# A nanobody against a Nostoc MobA/VirD2-like nuclease domain

The surface this nanobody covers is a helix and its neighbouring loops, where exposed aromatic side chains lie among charged ones. It belongs to a MobA/VirD2-like nuclease domain-containing protein from Nostoc. All structures and binding effects here are computed predictions, and experiments might show otherwise.

Target sequence: MIQCSVKDENITQTKIIKLINNYHQKGQLISSHQVNSKNAHSIISSFEEQFILRPRVKVHGLHRQIVIDKIEIEINAKNYGELIKHHVNLIGFEQQQYVAYLLPSQRVNIHIIFNRATGSQGNLIDISFPQYSMWNSEYKVKLSYEAIINEYYRAEKQQLEYRRDIERKIRRLIEYSEKVTNYDLQLDNAINRINQILRKMA

Starting nanobody: EVQLVESGGGLVQPGGSLTLSCAASGFTFSSYPMAWYRQAPGKKRELVAGIAEDGFIKYMDSVKGRFTISRDNAKNSVYLQMNSLRAEDTAVYYCAADSISGDRSVYWGQGTLVTVSS

Structure prediction before any mutation:
């Protein structure tokens, strides 16, 4: 299983540009949609083409941070990209322009920057809604992780399940052994008590 | 037509207990994550607890150990057992059904008032 947290922030055009520059320098681009991903400038230019469709709107983006604290099976950076594609589809944002970065960290630290505008018409997603629907965002990350494990890590999953089954069997044997040892100790105590009685009679 | 009907709200003393119920109809209940939210006057509506169709559960930190969410798919119902109630738990409590697919729709009940007062 995985243990993760998800944090969302509504962000301005200026913040989008700052975050893309920063994350492109510090991290690895692992997934993107509707951008020219050659470099940070080309990504920002791709976002700016959407901004001009709604020039009076200041809050143009959604920033999602996913931090994974515990995972059972490690995933490489490429397959984190596939995980994010799956996740974006689950949350209903498959039509949104976005970039996703994996940052260097002891824990898995993923940042997704979405444009609120979509398509050639610049329709905006309703950002007031995400706070009320976000309770299951961590659950949706779990579902996407499981989908990636089943697709790309089936052998590792089978080995982990086999190891856990062996560990359970060993634990049951240890518990049984402890019960038998305790029963033998009770028997030895009874025998010793009988021998003490017999010695007094002699 | 989707309907979510909450019940079980009322007035209770601090330290007391209440059980909230939510009866659902008009959709395939077993396929939807369910949640309880609350809203105190002048505050944002906030998640209290959620339970997914596969049994995954999340609580807000302030209610962990005091509140228990459960669901009964045979009765199309979700429950919130609230123990050790505090004044800050006073709010209108809402049942919600949320989609796990690419639909961002949330269905809401009308709410049930919980008042914790000495």
């Amino acid at each position: 299983m995985i243990q993760c947290s998800v944090k969302d922030e509504n962000i301005t055009q200026t913040k989008i540009i700052k975050l893309i520059n920063n994350y492109h320098q510090k991290g690895q681009l692992i997934s993107s949609h509707q951008v020219n991903s050659k470099n940070a400038h080309s990504i920002i230019s791709s976002f700016e083409e959407q901004f001009i469709l709604r020039p009076r709107v200041k809050v143009h983006g959604l920033h999602r941070q996913i931090v994974i604290d515990k995972i059972e099976i490690e995933i490489n950076a490429k397959n984190y990209g596939e995980l994010i594609k799956h996740h974006v589809n689950l949350i209903g944002f498959e039509q949104q322009q976005y970039v996703a970065y994996l940052l260097p960290s002891q824990r898995v630290n993923i940042h997704i920057i979405f444009n609120r505008a979509t398509g050639s018409q610049g329709n905006l997603i309703d950002i007031s809604f995400p706070q009320y629907s976000m309770w299951n965002s961590e659950y949706k990350v779990k579902l996407s992780y499981e989908a990636i494990i089943n697709e790309y890590y089936r052998a590792e999953k089978q080995q982990l399940e086999y190891r856990r089954d062996i560990e359970r069997k060993i634990r049951r044997l240890i518990e049984y052994s402890e019960k038998v040892t305790n029963y033998d100790l009770q028997l030895d105590n009874a025998i010793n008590r009988i021998n003490q009685i017999l010695r007094k009679m002699a | 037509e989707v309907q979510l009907v909450e019940s079980g709200g009322g007035l209770v003393q601090p330290g007391g207990s209440l059980t909230l119920s939510c009866a659902a109809s008009g959709f395939t209940f077993s396929s939807y994550p369910m949640a309880w939210y609350r809203q105190a006057p002048g505050k944002k509506r906030e998640l209290v607890a959620g339970i997914a169709e596969d049994g995954f559960i999340k609580y807000m930190d302030s209610v962990k150990g005091r509140f228990t969410i459960s669901r009964d798919n045979a009765k199309n119902s979700v429950y919130l057992q609230m123990n050790s109630l505090r004044a800050e738990d006073t709010a209108v409590y809402y049942c919600a059904a949320d989609s796990i697919s690419g639909d961002r729709s949330v269905y809401w009940g009308q709410g049930t008032l919980v008042t914790v007062s000495s």

Numbering is sequential along each chain and follows no antibody scheme. At the start, binder P33, A35 and L47 surround target W135, while CDR2 gathers around target Y139. Framework residues Y37, R45 and W108 meet target Y132, and R104 in CDR3 reaches target F93 and F129.

## The aromatic helix face and the loops beside it

The first design combines F56Y in CDR2 with D103Y in CDR3, and predicted affinity increases. The binder shifts, with Y56 lying against target W135 and Y139 where phenylalanine met only Y139. Y103 grazes target F93 and D126, whereas the aspartate had no steady partner, and binder R104 leaves F93. Broader aromatic contact may explain the gain, and this pair is carried forward as the running best.

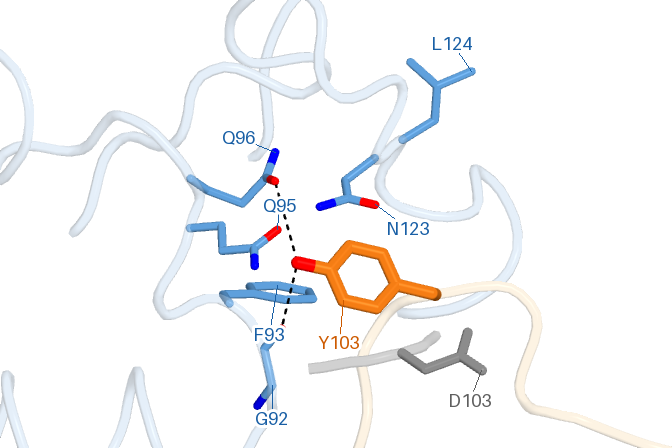
D103Y near target F93 and Q95, with the old binder laid onto the new pose, the old side chain gray, the new one orange and target residues blue. In every panel, a dashed line is a polar contact in that particular model; the text follows the consensus of the predictions, so the two can differ.

With P33H in CDR1 and G102Y in CDR3, predicted affinity decreases sharply. P33 rests against target W135 and N136, and G102 skims target I91 and F129. The variant cannot be placed reliably, so crowding by the larger rings is only an inference.

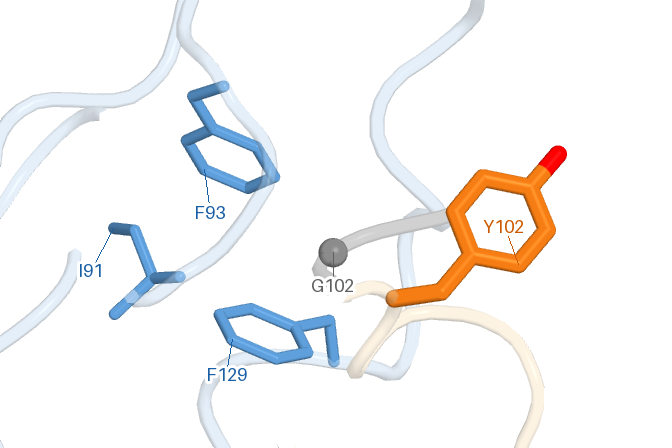
G102Y beside target I91, F93 and F129, with the variant laid onto the earlier design's pose.

P33A, G50Y and S99R, one in each CDR, bring a large decrease in predicted affinity. In the running best, P33 and, more lightly, G50 touch target W135, while S99 brushes target N136. No dependable pose emerges, though shrinking one neighbour of the tryptophan and enlarging another could spoil its seat.

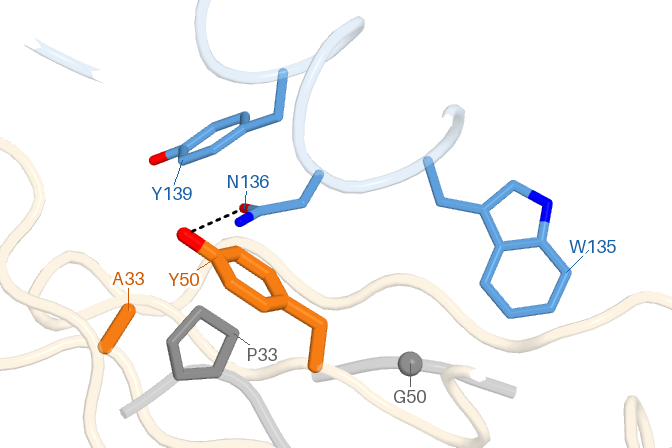
G50Y and P33A around target W135, N136 and Y139.

Pairing D54E in CDR2 with I100F in CDR3 decreases predicted affinity. D54 lies against target Y139 and hydrogen-bonds to it, and I100 contacts target I91. Both replacements keep the general chemistry and add size, but the new pose is too uncertain to show which fits poorly.

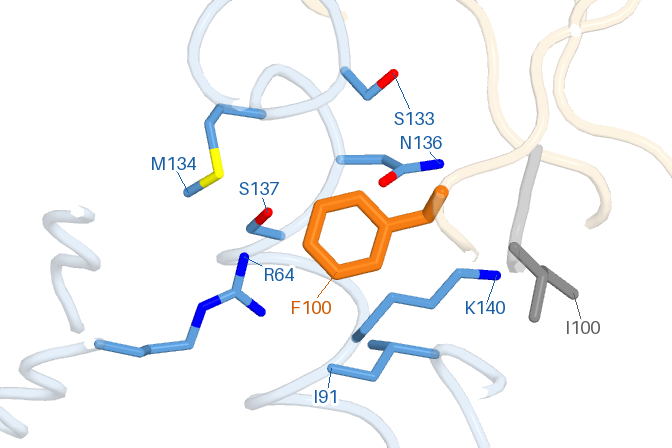
I100F among target I91, N136 and K140.

Three CDR3 replacements, D98S, S101G and R104Y, decrease predicted affinity steeply. D98 hydrogen-bonds to target W135, while S101 grazes target I91 and G92, and R104 just reaches target D126. The new contacts are unresolved; serine may be too short for the hydrogen bond, and glycine may loosen the loop.

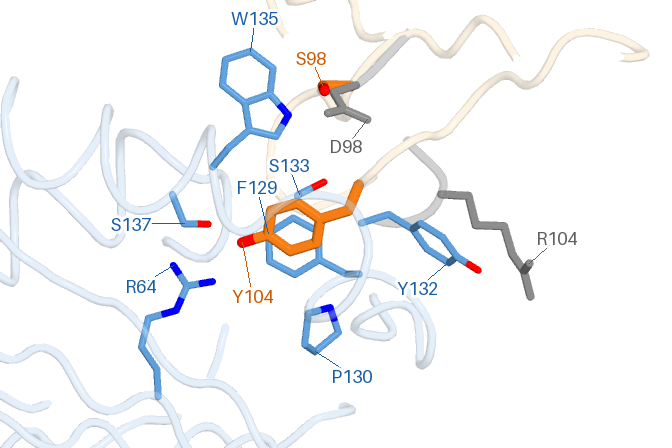
R104Y and D98S near target F129, Y132 and W135, with the variant laid onto the earlier design's pose.

When the reversion Y56F accompanies S99K, predicted affinity decreases. F56 keeps target Y139 but loses W135, and position 99 trades a faint contact with target N136 for one with K140. The binder shifts, and its D98 loses the hydrogen bond to W135. A looser hold on that tryptophan is a plausible cost, as is bringing two lysines together.

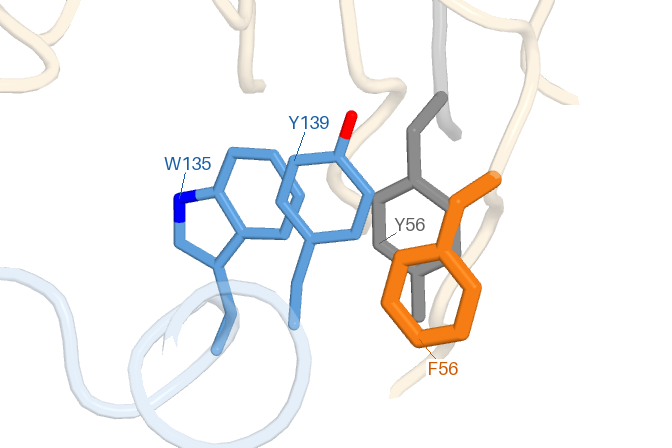
Y56F beside target W135 and Y139.

K58D in CDR2 and G102M together give a decrease in predicted affinity. K58 lies along target W135, a contact that short aspartate would struggle to reproduce, and methionine adds bulk where glycine skims target I91 and F129. Without a trustworthy pose, either explanation remains possible.

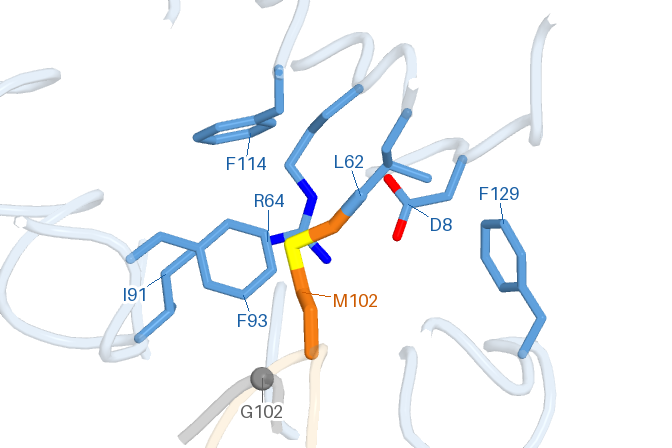
G102M among target L62, I91, F93 and F129.

The next design carries I51W and E53Y in CDR2 along with I100M, and predicted affinity decreases greatly. Beforehand, I51 only brushes target W135, E53 forms a salt bridge with target K140, and I100 leans on target I91. Tyrosine cannot keep that charge pairing, but the variant's placement is too doubtful to say more.

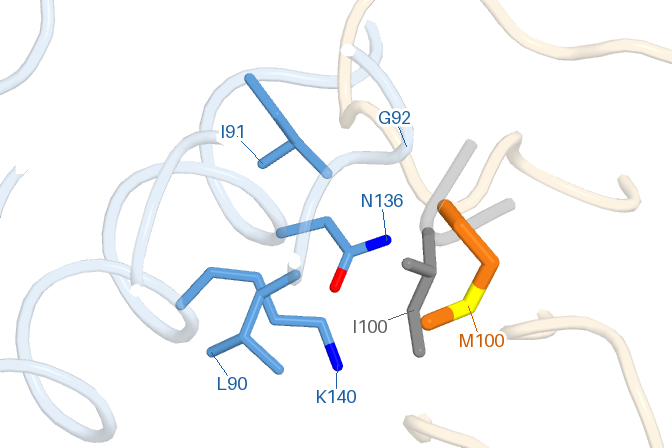
I100M near target L90, I91 and K140.

With P33V in CDR1 plus S101R and S105P in CDR3, predicted affinity increases. V33 keeps proline's contacts with target W135 and N136 and adds Y139, suggesting that a compact branched side chain suits this helix face. Position 101 moves its light contacts from target I91 and G92 to L90 and K140, while 105 has no steady partner before or after.

Elsewhere, binder Y37 gains a hydrogen bond to target W135 and Y56 reaches target K142, while binder A52, Y56 and D98 lose contacts with W135. The credit cannot be divided, and all three replacements join the running best.

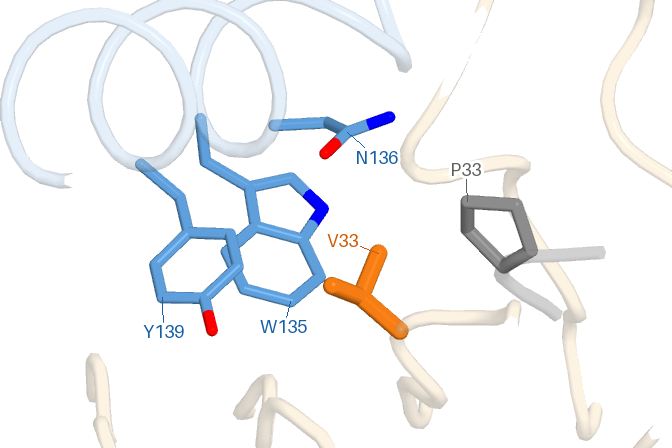
P33V against target W135, N136 and Y139.

## The CDR3 backbone and the seat for the target tryptophan

Combining G102Y with R104E produces a large decrease in predicted affinity. The backbone of G102 now hydrogen-bonds to target K140 and to the backbone of target L90, while R104 only grazes target S133. The variant finds no convincing pose, perhaps because those bonds need a loop shape that glycine adopts most easily.

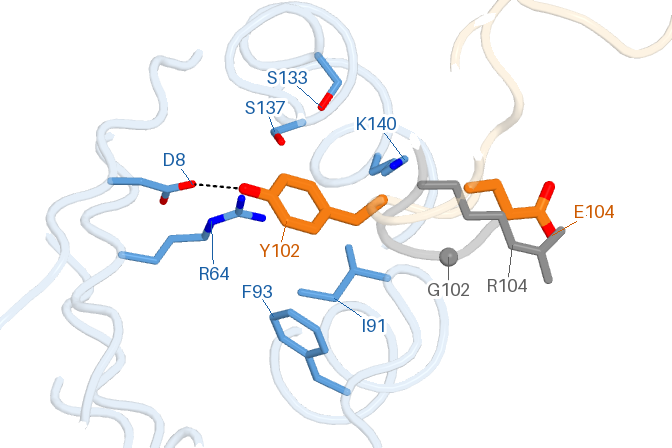
G102Y and R104E near target I91, F93, S133 and K140.

A35M in CDR1 and S99N decrease predicted affinity markedly. M35 touches target W135 as alanine did, but binder Y37 loses its hold on target Y132 and its hydrogen bond to W135. N99 gives up the backbone hydrogen bonds that S99 made to target N136 and K140. Methionine may crowd its neighbours, and gains elsewhere, including a salt bridge from binder D98 to K140, do not compensate.

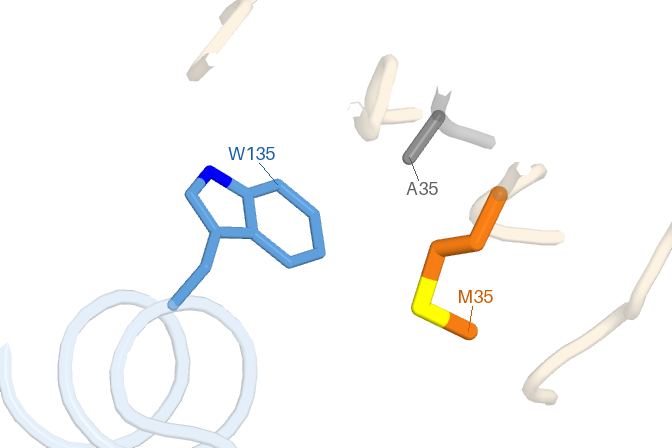
A35M beside target W135.

For G50M with Y103A, the decrease in predicted affinity is again large. M50 presses on target W135 and Y139, where glycine hardly reached W135. A103, however, loses tyrosine's contacts with target F93 and F129 and its backbone hydrogen bond to target I91. Hydrogen bonds from binder D98 to target S133 and from S99 to target N136 also go, suggesting a less secure CDR3.

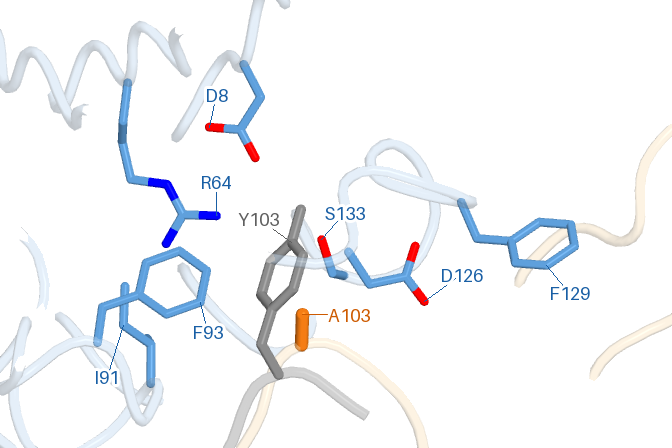
Y103A among target I91, F93 and F129.

## CDR3 against the target loops

Making I100V and Y103N together decreases predicted affinity. V100 preserves the backbone hydrogen bond to target K140, whereas N103 keeps target F93 but loses F129 and the backbone bond to I91. Binder R45 moves from target Y132 to F129, and binder Y37 and D98 lose hydrogen bonds. The contacts point toward position 103, although the design does not isolate it.

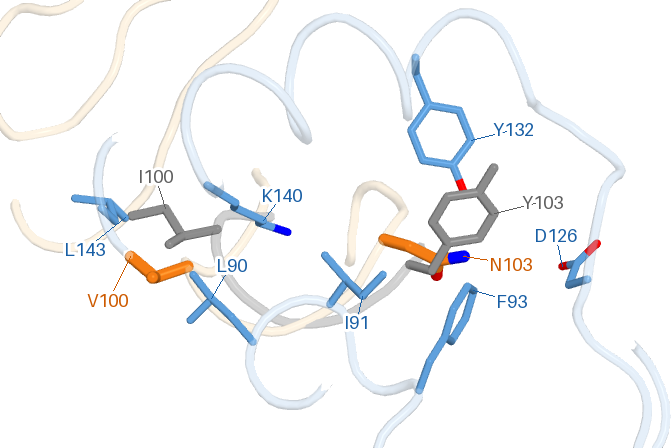
Y103N and I100V near target I91, F93 and K140.

D98E and V106P, both in CDR3, increase predicted affinity greatly. D98 hydrogen-bonded to target S133 and N136; the longer E98 bonds to W135 instead and lies against both W135 and N136. P106 gives up valine's faint contacts with target Y132 and S133, so any contribution probably comes through loop shape.

Binder Y37 gains contact with target S133, Y56 with target W135, and Y103 with target L62, although hydrogen bonds from Y37 to target Y132 and from binder E53 to target Y139 disappear. Both replacements enter the running best.

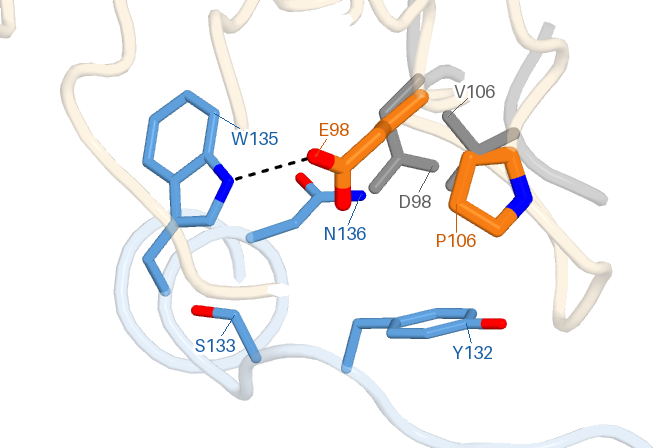
D98E and V106P near target Y132, S133, W135 and N136.

Under E98Q and Y103M, predicted affinity decreases steeply. Q98 hydrogen-bonds to target S133 and leaves W135 and N136. Y103 had nestled among target L62, F93, I127 and F129, with hydrogen bonds to target D8, Q131 and the backbone of I91. Methionine touches target R64, I91 and F93 but makes none of those bonds, and binder S99 loses its backbone bonds too. Hydrophobic bulk alone seems a poor substitute for a ring with a hydroxyl.

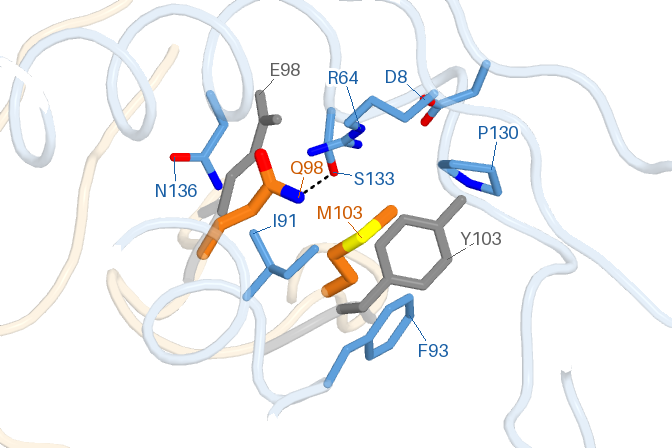
Y103M and E98Q near target R64, I91, F93 and S133.

Restoring the starting residues with V33P, Y56F and Y103D decreases predicted affinity by a wide margin. P33 loses target Y139, F56 loses target K142, and D103 merely brushes target I91, G92 and F93 in place of tyrosine's network. Binder G102 also loses its backbone bond to target L90. A short, charged side chain probably suits this largely hydrophobic patch badly, though all three reversions may contribute.

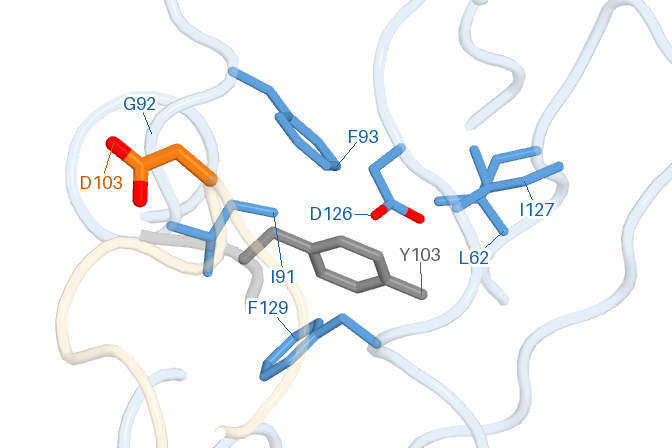
Y103D among target L62, F93, I127 and F129.

## The whole interface

The best design overall carries P33V, F56Y, D98E, S101R, D103Y, S105P and V106P. Its predicted affinity is far higher than that of the start, and its interface is modelled with confidence.

Final nanobody: EVQLVESGGGLVQPGGSLTLSCAASGFTFSSYVMAWYRQAPGKKRELVAGIAEDGYIKYMDSVKGRFTISRDNAKNSVYLQMNSLRAEDTAVYYCAAESIRGYRPPYWGQGTLVTVSS

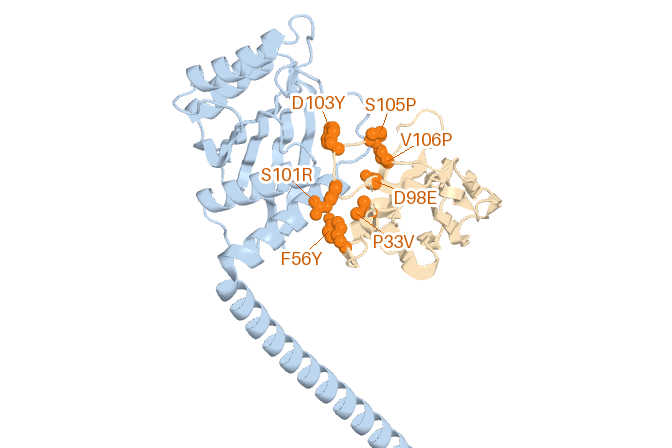
The whole final complex, with the target pale blue, the binder pale orange and side chains that differ from the start as orange spheres.

The predictions favor a binder that encloses target W135 and Y139, using compact valine at 33, tyrosine at 56 and glutamate at 98. Binder D54 hydrogen-bonds to Y139, K58 pairs with target E138, and framework Y37, R45 and W108 hold target Y132. In CDR3, they favor tyrosine at 103, which offers both a ring for the patch around target F93 and a polar tip, while the backbone from 99 to 103 bonds to target L90, I91, N136 and K140.

Because every replacement comes with others, these preferences remain inferences. The predictions argue against adding bulk at binder positions 35, 50, 99 and 102, removing the acid at 98, or giving up the ring at 103. They favor small residues where the binder's backbone approaches the target, and tyrosines where side chains can reach its aromatic patches.